Q: The target is an aldehyde-activating protein from Gammaproteobacteria: MKPDNNFAVCLCGKVEMKIKWKNSKYTVCHCNSCQKWSGGPLLMASCGTEIAFEGREFIKEYRSSPWATRAFCTECGTHLFSRFIENNSYNIPVGLLPSNENMAMDVQYFIDQKPKHYSFANQTKTMTNAQVLAYFS

The starting minibinder is: GEPESVYLLSPNTLVFKENGTAYVVVDGKLYEYDEDYEIVREHPATLEVTYDENGETVTFEIRDLDSGEVYILTVPKSKVRTTFKFRFPQ

Co-folded model of the target and the binder:
């Protein structure tokens, strides 16, 4: 049995999330909502549906679209996750995860919405908005 | 053939698959993707959504603004989904 003691902690320490992150891959979302929420592209790990929370009283969850929420710590503002409502799946900003030398950028989503003033040097698969809609339908 | 799935994610966003082709109407365009999700065609287009009087069926009118062709898709309301099940890689 492998240990799965991956914890994400907010800046102030009041919120802890115990997560399972199996493959150490993360994705990038360039969509307009992620730009506004994150101040840039969101680098996120899909952490499944089974997250144990400590400090729930400090979590504010905002329904940002018909299909997703975005949550933050009310004490320090740390952005904690985006959750897809229908399947209850959590996407956690990778900066909250413990350092892991095996981490790899996998796919860049909504590449057609990426501002022109930055690019990642990583060579990754990309998908446009319409490709994401087609692929995940 | 009949569409495999129909998603109406907003009044202006429609996704459906038919005969191995994925059709996406978004941002004033109709996109067609093959079975490998590679772009086949991209057209400026409009979408109109009409519900029948009893609310049992939904009709989608997609007008291709380049060719002038009009694609009409009528499906039972029960086949129309309004959210995705997204699953990003773990």
């Amino acid at each position: 049995m492998k240990p799965d003691n991956n914890f994400a902690v907010c800046l102030c320490g009041k919120v802890e999330m115990k997560i399972k992150w199996k493959n150490s891959k993360y994705t990038v979302c360039h969509c307009n909502s992620c730009q506004k929420w994150s101040g840039g592209p969101l680098l996120m790990a899909s952490c499944g549906t089974e997250i144990a929370f400590e400090g729930r009283e400090f979590i504010k969850e905002y329904r940002s679209s018909p299909w997703a929420t975005r949550a933050f710590c009310t004490e320090c503002g740390t952005h904690l996750f985006s959750r897809f409502i229908e399947n209850n799946s959590y996407n956690i900003p990778v900066g909250l995860l413990p350092s892991n030398e095996n981490m790899a950028m996998d796919v860049q989503y909504f590449i057609d919405q990426k501002p022109k003033h930055y690019s990642f040097a990583n060579q990754t698969k990309t998908m446009t908005n319409a490709q994401v809609l087609a692929y995940f339908s | 053939g009949e569409p495999e799935s129909v998603y109406l994610l907003s009044p202006n966003t429609l996704v459906f698959k038919e005969n191995g082709t994925a059709y996406v109407v978004v941002d004033g365009k109709l996109y067609e993707y093959d079975e490998d999700y590679e772009i086949v065609r991209e057209h400026p287009a409009t979408l109109e959504v009409t519900y029948d009087e009893n609310g049992e069926t939904v009709t989608f009118e997609i007008r291709d603004l380049d060719s002038g062709e009009v694609y009409i898709l009528t499906v039972p309301k029960s086949k129309v989904r309004t959210t995705f099940k997204f699953r990003f890689p773990q």

A: All structures and binding outcomes here are computed predictions, not measurements.

Q: Is A22→K in the binder bad news for binding?

A: No, predicted binding rises. The alanine on strand 3 only grazes target A134. Lysine rests against that residue and hydrogen-bonds to its backbone and to target S137, so its length and polar tip probably explain the gain. This mutant becomes the template, the best design so far, on which new changes are made.

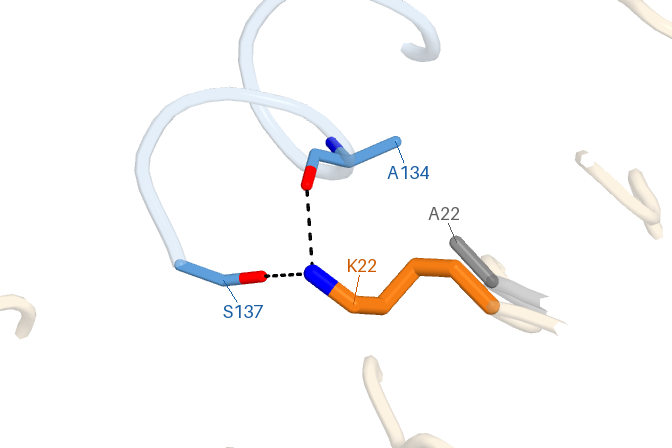
A22→K near target A134 and S137, with the old side chain gray, the new one orange and target residues blue. These views use one predicted model apiece and draw its polar contacts as dashes; the text goes by what most predictions agree on, which may be fewer bonds.

Q: Would the R87→N mutant bind better or worse than the template?

A: Neither; it is predicted to bind about the same. This loop position trades packing on target S89 for a hydrogen bond to target N87, while binder Y33 and P89 each lose a contact. The template keeps arginine.

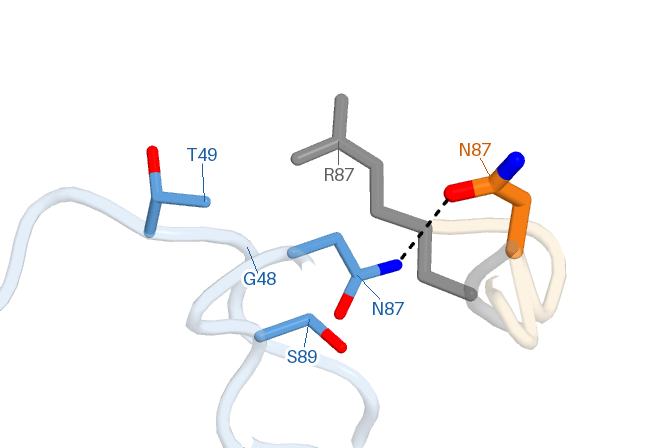
R87→N near target N87 and S89.

Q: F88→V: keep or toss?

A: Toss; modelled binding worsens. The loop phenylalanine nestles among target M44, F84, Y109 and F136, whereas valine merely brushes target N87. It seems too short to fill that largely aromatic patch.

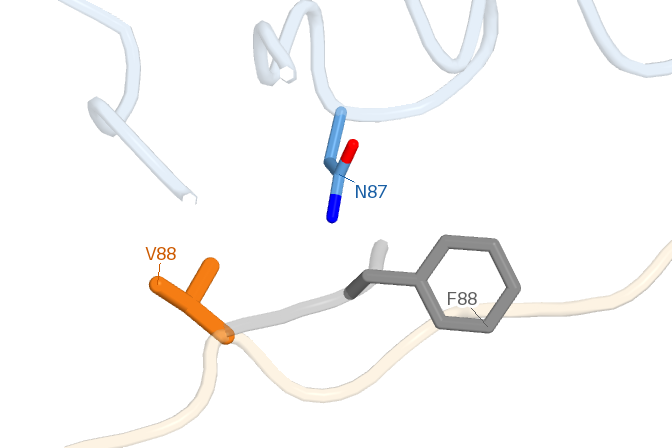
F88→V near target N87, with the old binder laid onto the new pose.

Q: Would Y33→D help or hurt the interaction?

A: Hurt, and badly, by prediction. The strand 4 tyrosine lies across target A130, Q131 and A134 and hydrogen-bonds to the backbone of that glutamine. The mutant cannot be placed reliably on the target, so its contacts are unknown. A short, charged side chain is probably a poor cover for this alanine-rich helix face.

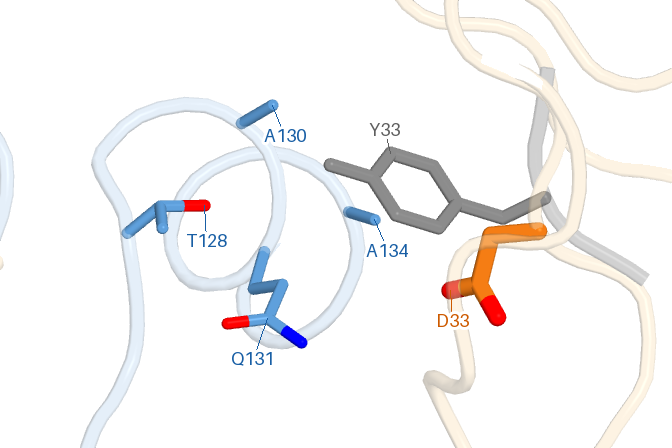
Y33→D near target A130, Q131 and A134.

Q: Does R87→P leave affinity intact?

A: Yes, predicted affinity holds. Proline touches target F136 in place of S89. Binder F88 gains target F110 and V132 but loses target F84, and binder Y33 and F86 lose hydrogen bonds. The gains and losses may cancel, and the template stays.

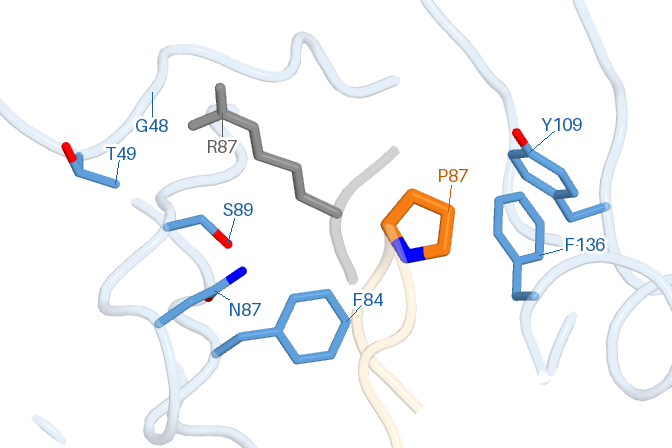
R87→P near target S89 and F136.

Q: Is R81→K bad for binding?

A: No, it is neutral in the model. Neither side chain makes lasting contact with the target from this loop, and both are positive, so little changes. Arginine remains.

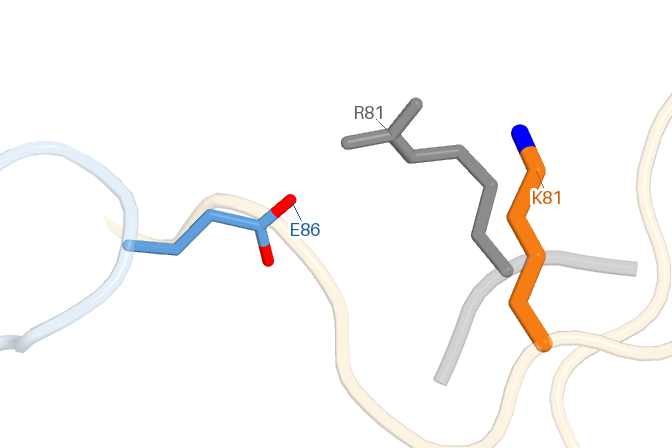
R81→K near target E86.

Q: Would K22→R/Y37→A bind better or worse than the template?

A: Worse, the model predicts. Arginine preserves the packing and backbone hydrogen bond at target A134 but lacks lysine's bond to target S137. Alanine still touches target Y135 but gives up tyrosine's contact with target A134. Either loss could matter, and neither change is kept.

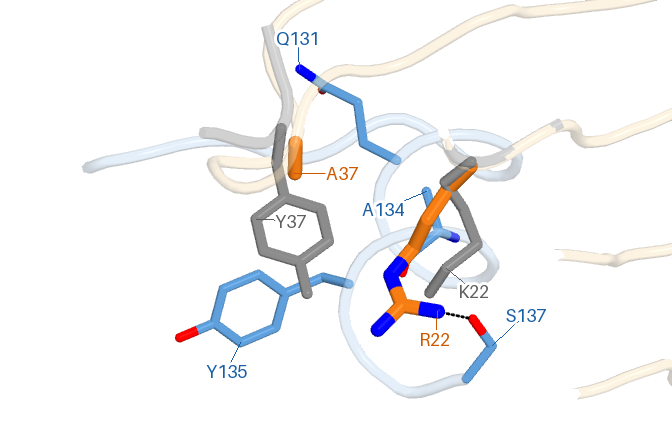
K22→R/Y37→A near target A134, Y135 and S137.

Q: Keep or toss Y37→D?

A: Toss; predicted binding falls sharply. The loop tyrosine leans on target A134 and Y135, while aspartate yields no trustworthy bound arrangement. As at binder position 33, replacing a ring with a small acid likely removes packing and puts a charge where shedding water is costly.

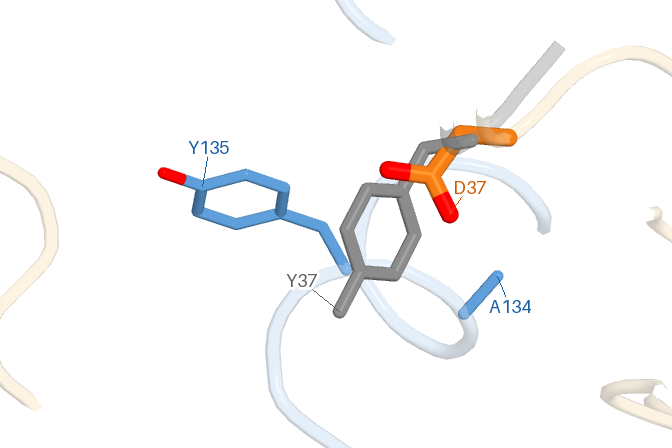
Y37→D near target A134 and Y135.

Q: Does K22→V help or hurt?

A: It hurts computed binding. Valine still sits against target A134, but its side chain cannot hydrogen-bond to that backbone or to target S137. Together with the alanine result, this suggests the position benefits from a long hydrogen-bond donor. Lysine stays.

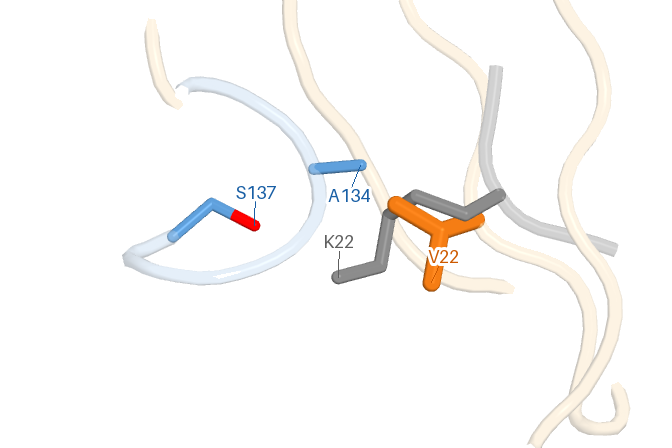
K22→V near target A134 and S137.

Q: Does the binder's F84→P leave affinity intact?

A: Predicted affinity actually increases. Phenylalanine contacts target L133 and S137, whereas proline settles against target W67 and the target's own F84. Binder T13 and V15 now reach target L133, and binder K22 bonds to the backbone of target S137 instead of its side chain. Proline often packs well on aromatic rings and may also steady the loop. This mutant is the new template.

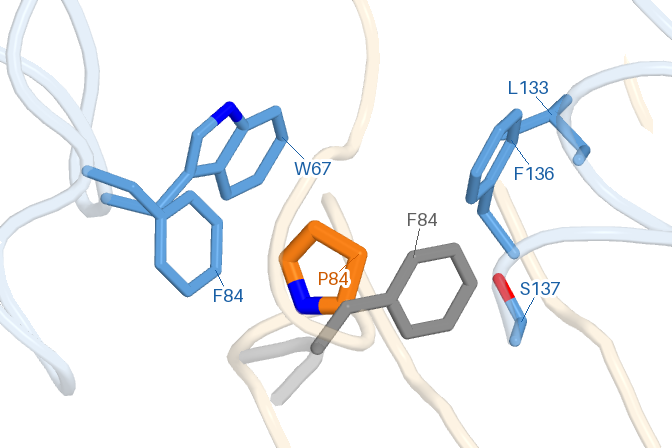
Binder F84→P near target W67, F84, L133 and S137.

Q: Is Y33→F/F86→N bad news?

A: No, good news: modelled binding rises. Phenylalanine covers target A130, Q131 and A134 just as tyrosine does, so the hydroxyl looks dispensable. Binder position 86 goes from packing on target F84 and N87 to skimming target F84 and F136. New hydrogen bonds link the backbone of binder Y37 to target Q131, and binder R87 to target S46. Neither change can take the credit alone, and both enter the template.

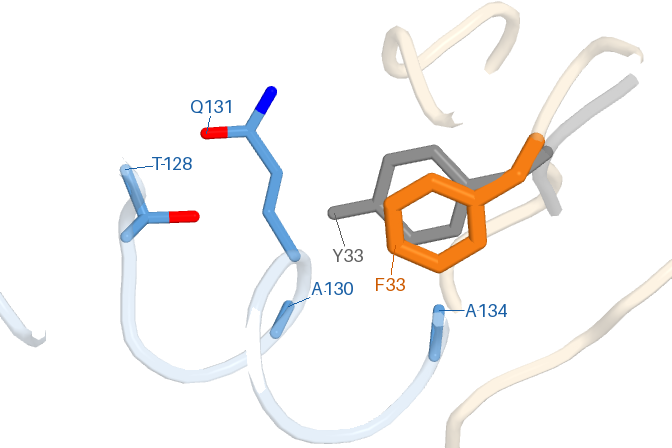
Y33→F near target A130, Q131 and A134.

Q: Would F88→P bind better or worse than this template?

A: About the same, by prediction. Here phenylalanine contacts only target V132, and proline meets target W67 instead. The binder's loop gains backbone hydrogen bonds to target F136 and R70 but loses its bond to target S46. With the ring already out of its earlier patch, there may be less to lose than with F88→V. The template is unchanged.

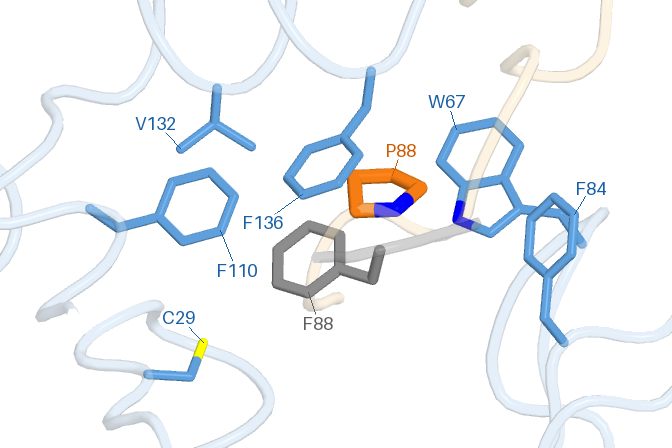
F88→P near target W67, V132 and F136.

Q: T13→I: keep or toss?

A: Either; computed binding is unaffected. Both branched side chains touch target L133 from strand 2, and the greasier isoleucine finds no new partner. Threonine stays.

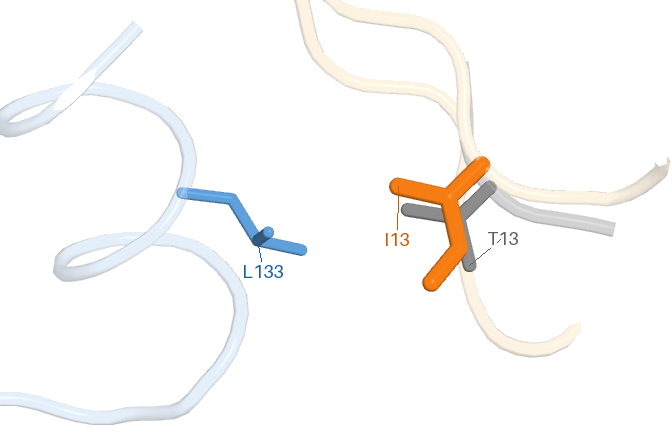
T13→I near target L133.

Q: Would P84→F help or hurt?

A: Hurt, the model says. Proline touches only target W67 here, while phenylalanine reaches target W67, F84, L133 and F136, although binder L9 loses target W67. The contacts alone do not explain the drop. Proline comes out ahead in both backgrounds, perhaps by shaping the loop, and is retained.

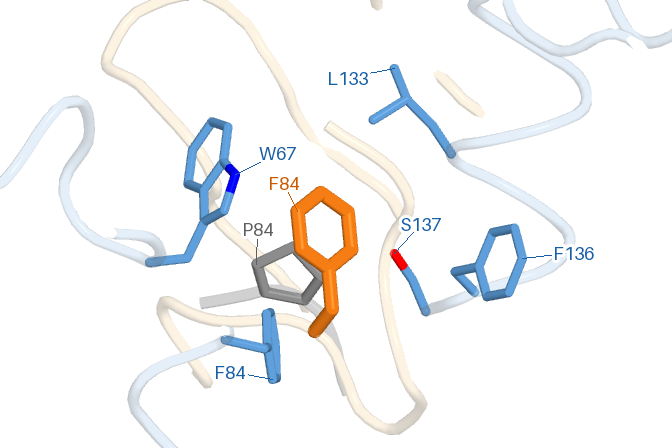
Binder P84→F near target W67, F84, L133 and F136.

Q: Does P11→E/R87→M leave affinity intact?

A: Yes, expected affinity is about the same. Binder position 11 has no stable target contact either way. Methionine exchanges arginine's hydrogen bond to target S46 for packing on target S82, R83 and F84, possibly an even trade. Neither change is carried forward.

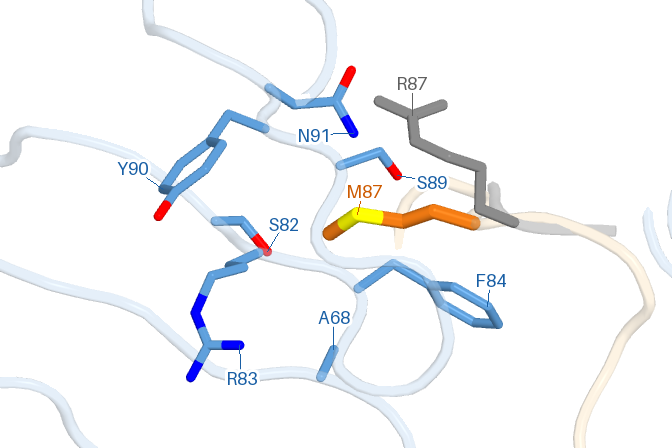
R87→M near target S82, R83 and F84.

Q: Is V15→H/P89→R bad news for binding?

A: Yes, predicted binding suffers greatly. Valine on strand 2 contacts target L133 and S137, while histidine trades that leucine for target A134. Proline rests on target Y109 and F136, while arginine scarcely reaches target S89. Binder L9, K22 and D27 lose contacts too. Both changes put polar groups where hydrophobic packing was, a plausible cause, but their effects cannot be separated. The template stands.

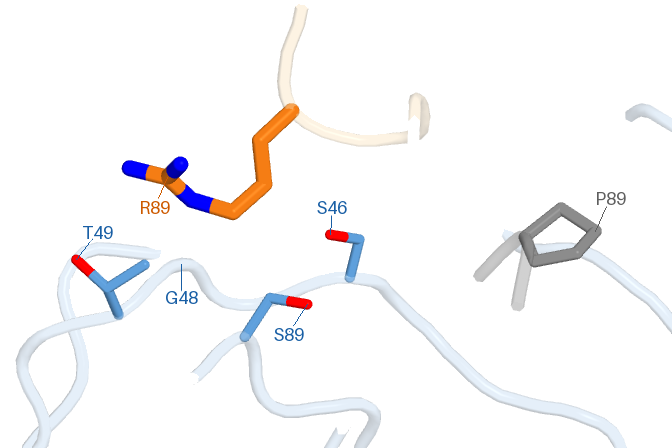
P89→R near target S46 and S89, with the old binder laid onto the new pose.

Q: Which design is best overall?

A: The A22→K/Y33→F/F84→P/F86→N mutant, predicted to bind far better than the start, with a confidently modelled interface: GEPESVYLLSPNTLVFKENGTKYVVVDGKLYEFDEDYEIVREHPATLEVTYDENGETVTFEIRDLDSGEVYILTVPKSKVRTTPKNRFPQ

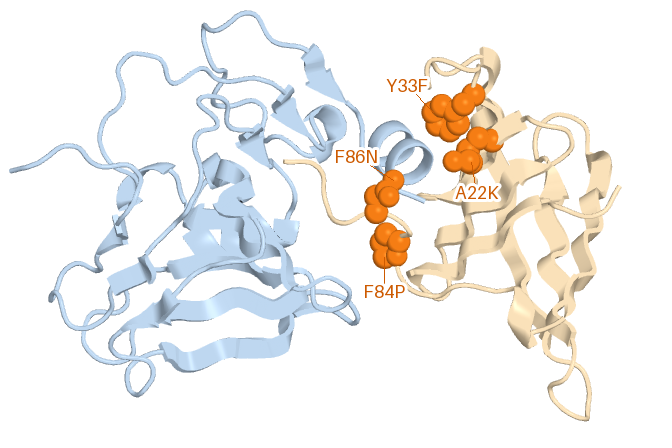
The final complex, with the target pale blue, the binder pale orange and side chains that differ from the start as orange spheres.

Q: What does this target want from a binder?

A: The predictions favor a largely nonpolar cover for the target helix around A130, L133 and A134, supplied by binder V15, V24 and V26 and by rings at positions 31, 33 and 37. At the helix ends, binder D27 hydrogen-bonds to target N129, and a lysine at binder position 22, preferred over alanine or valine, bonds to the backbone of target A134 and S137.

In the binder's loop, they favor proline at 84 against target W67, and the best design keeps P89 against target Y109 and F136. Binder position 87 accepts varied side chains, and the changes at 11, 13 and 81 appear neutral. The predictions argue against aspartate at 33 or 37, histidine at 15 combined with arginine at 89, and shrinking binder F88 to valine while it fills the target's aromatic patch.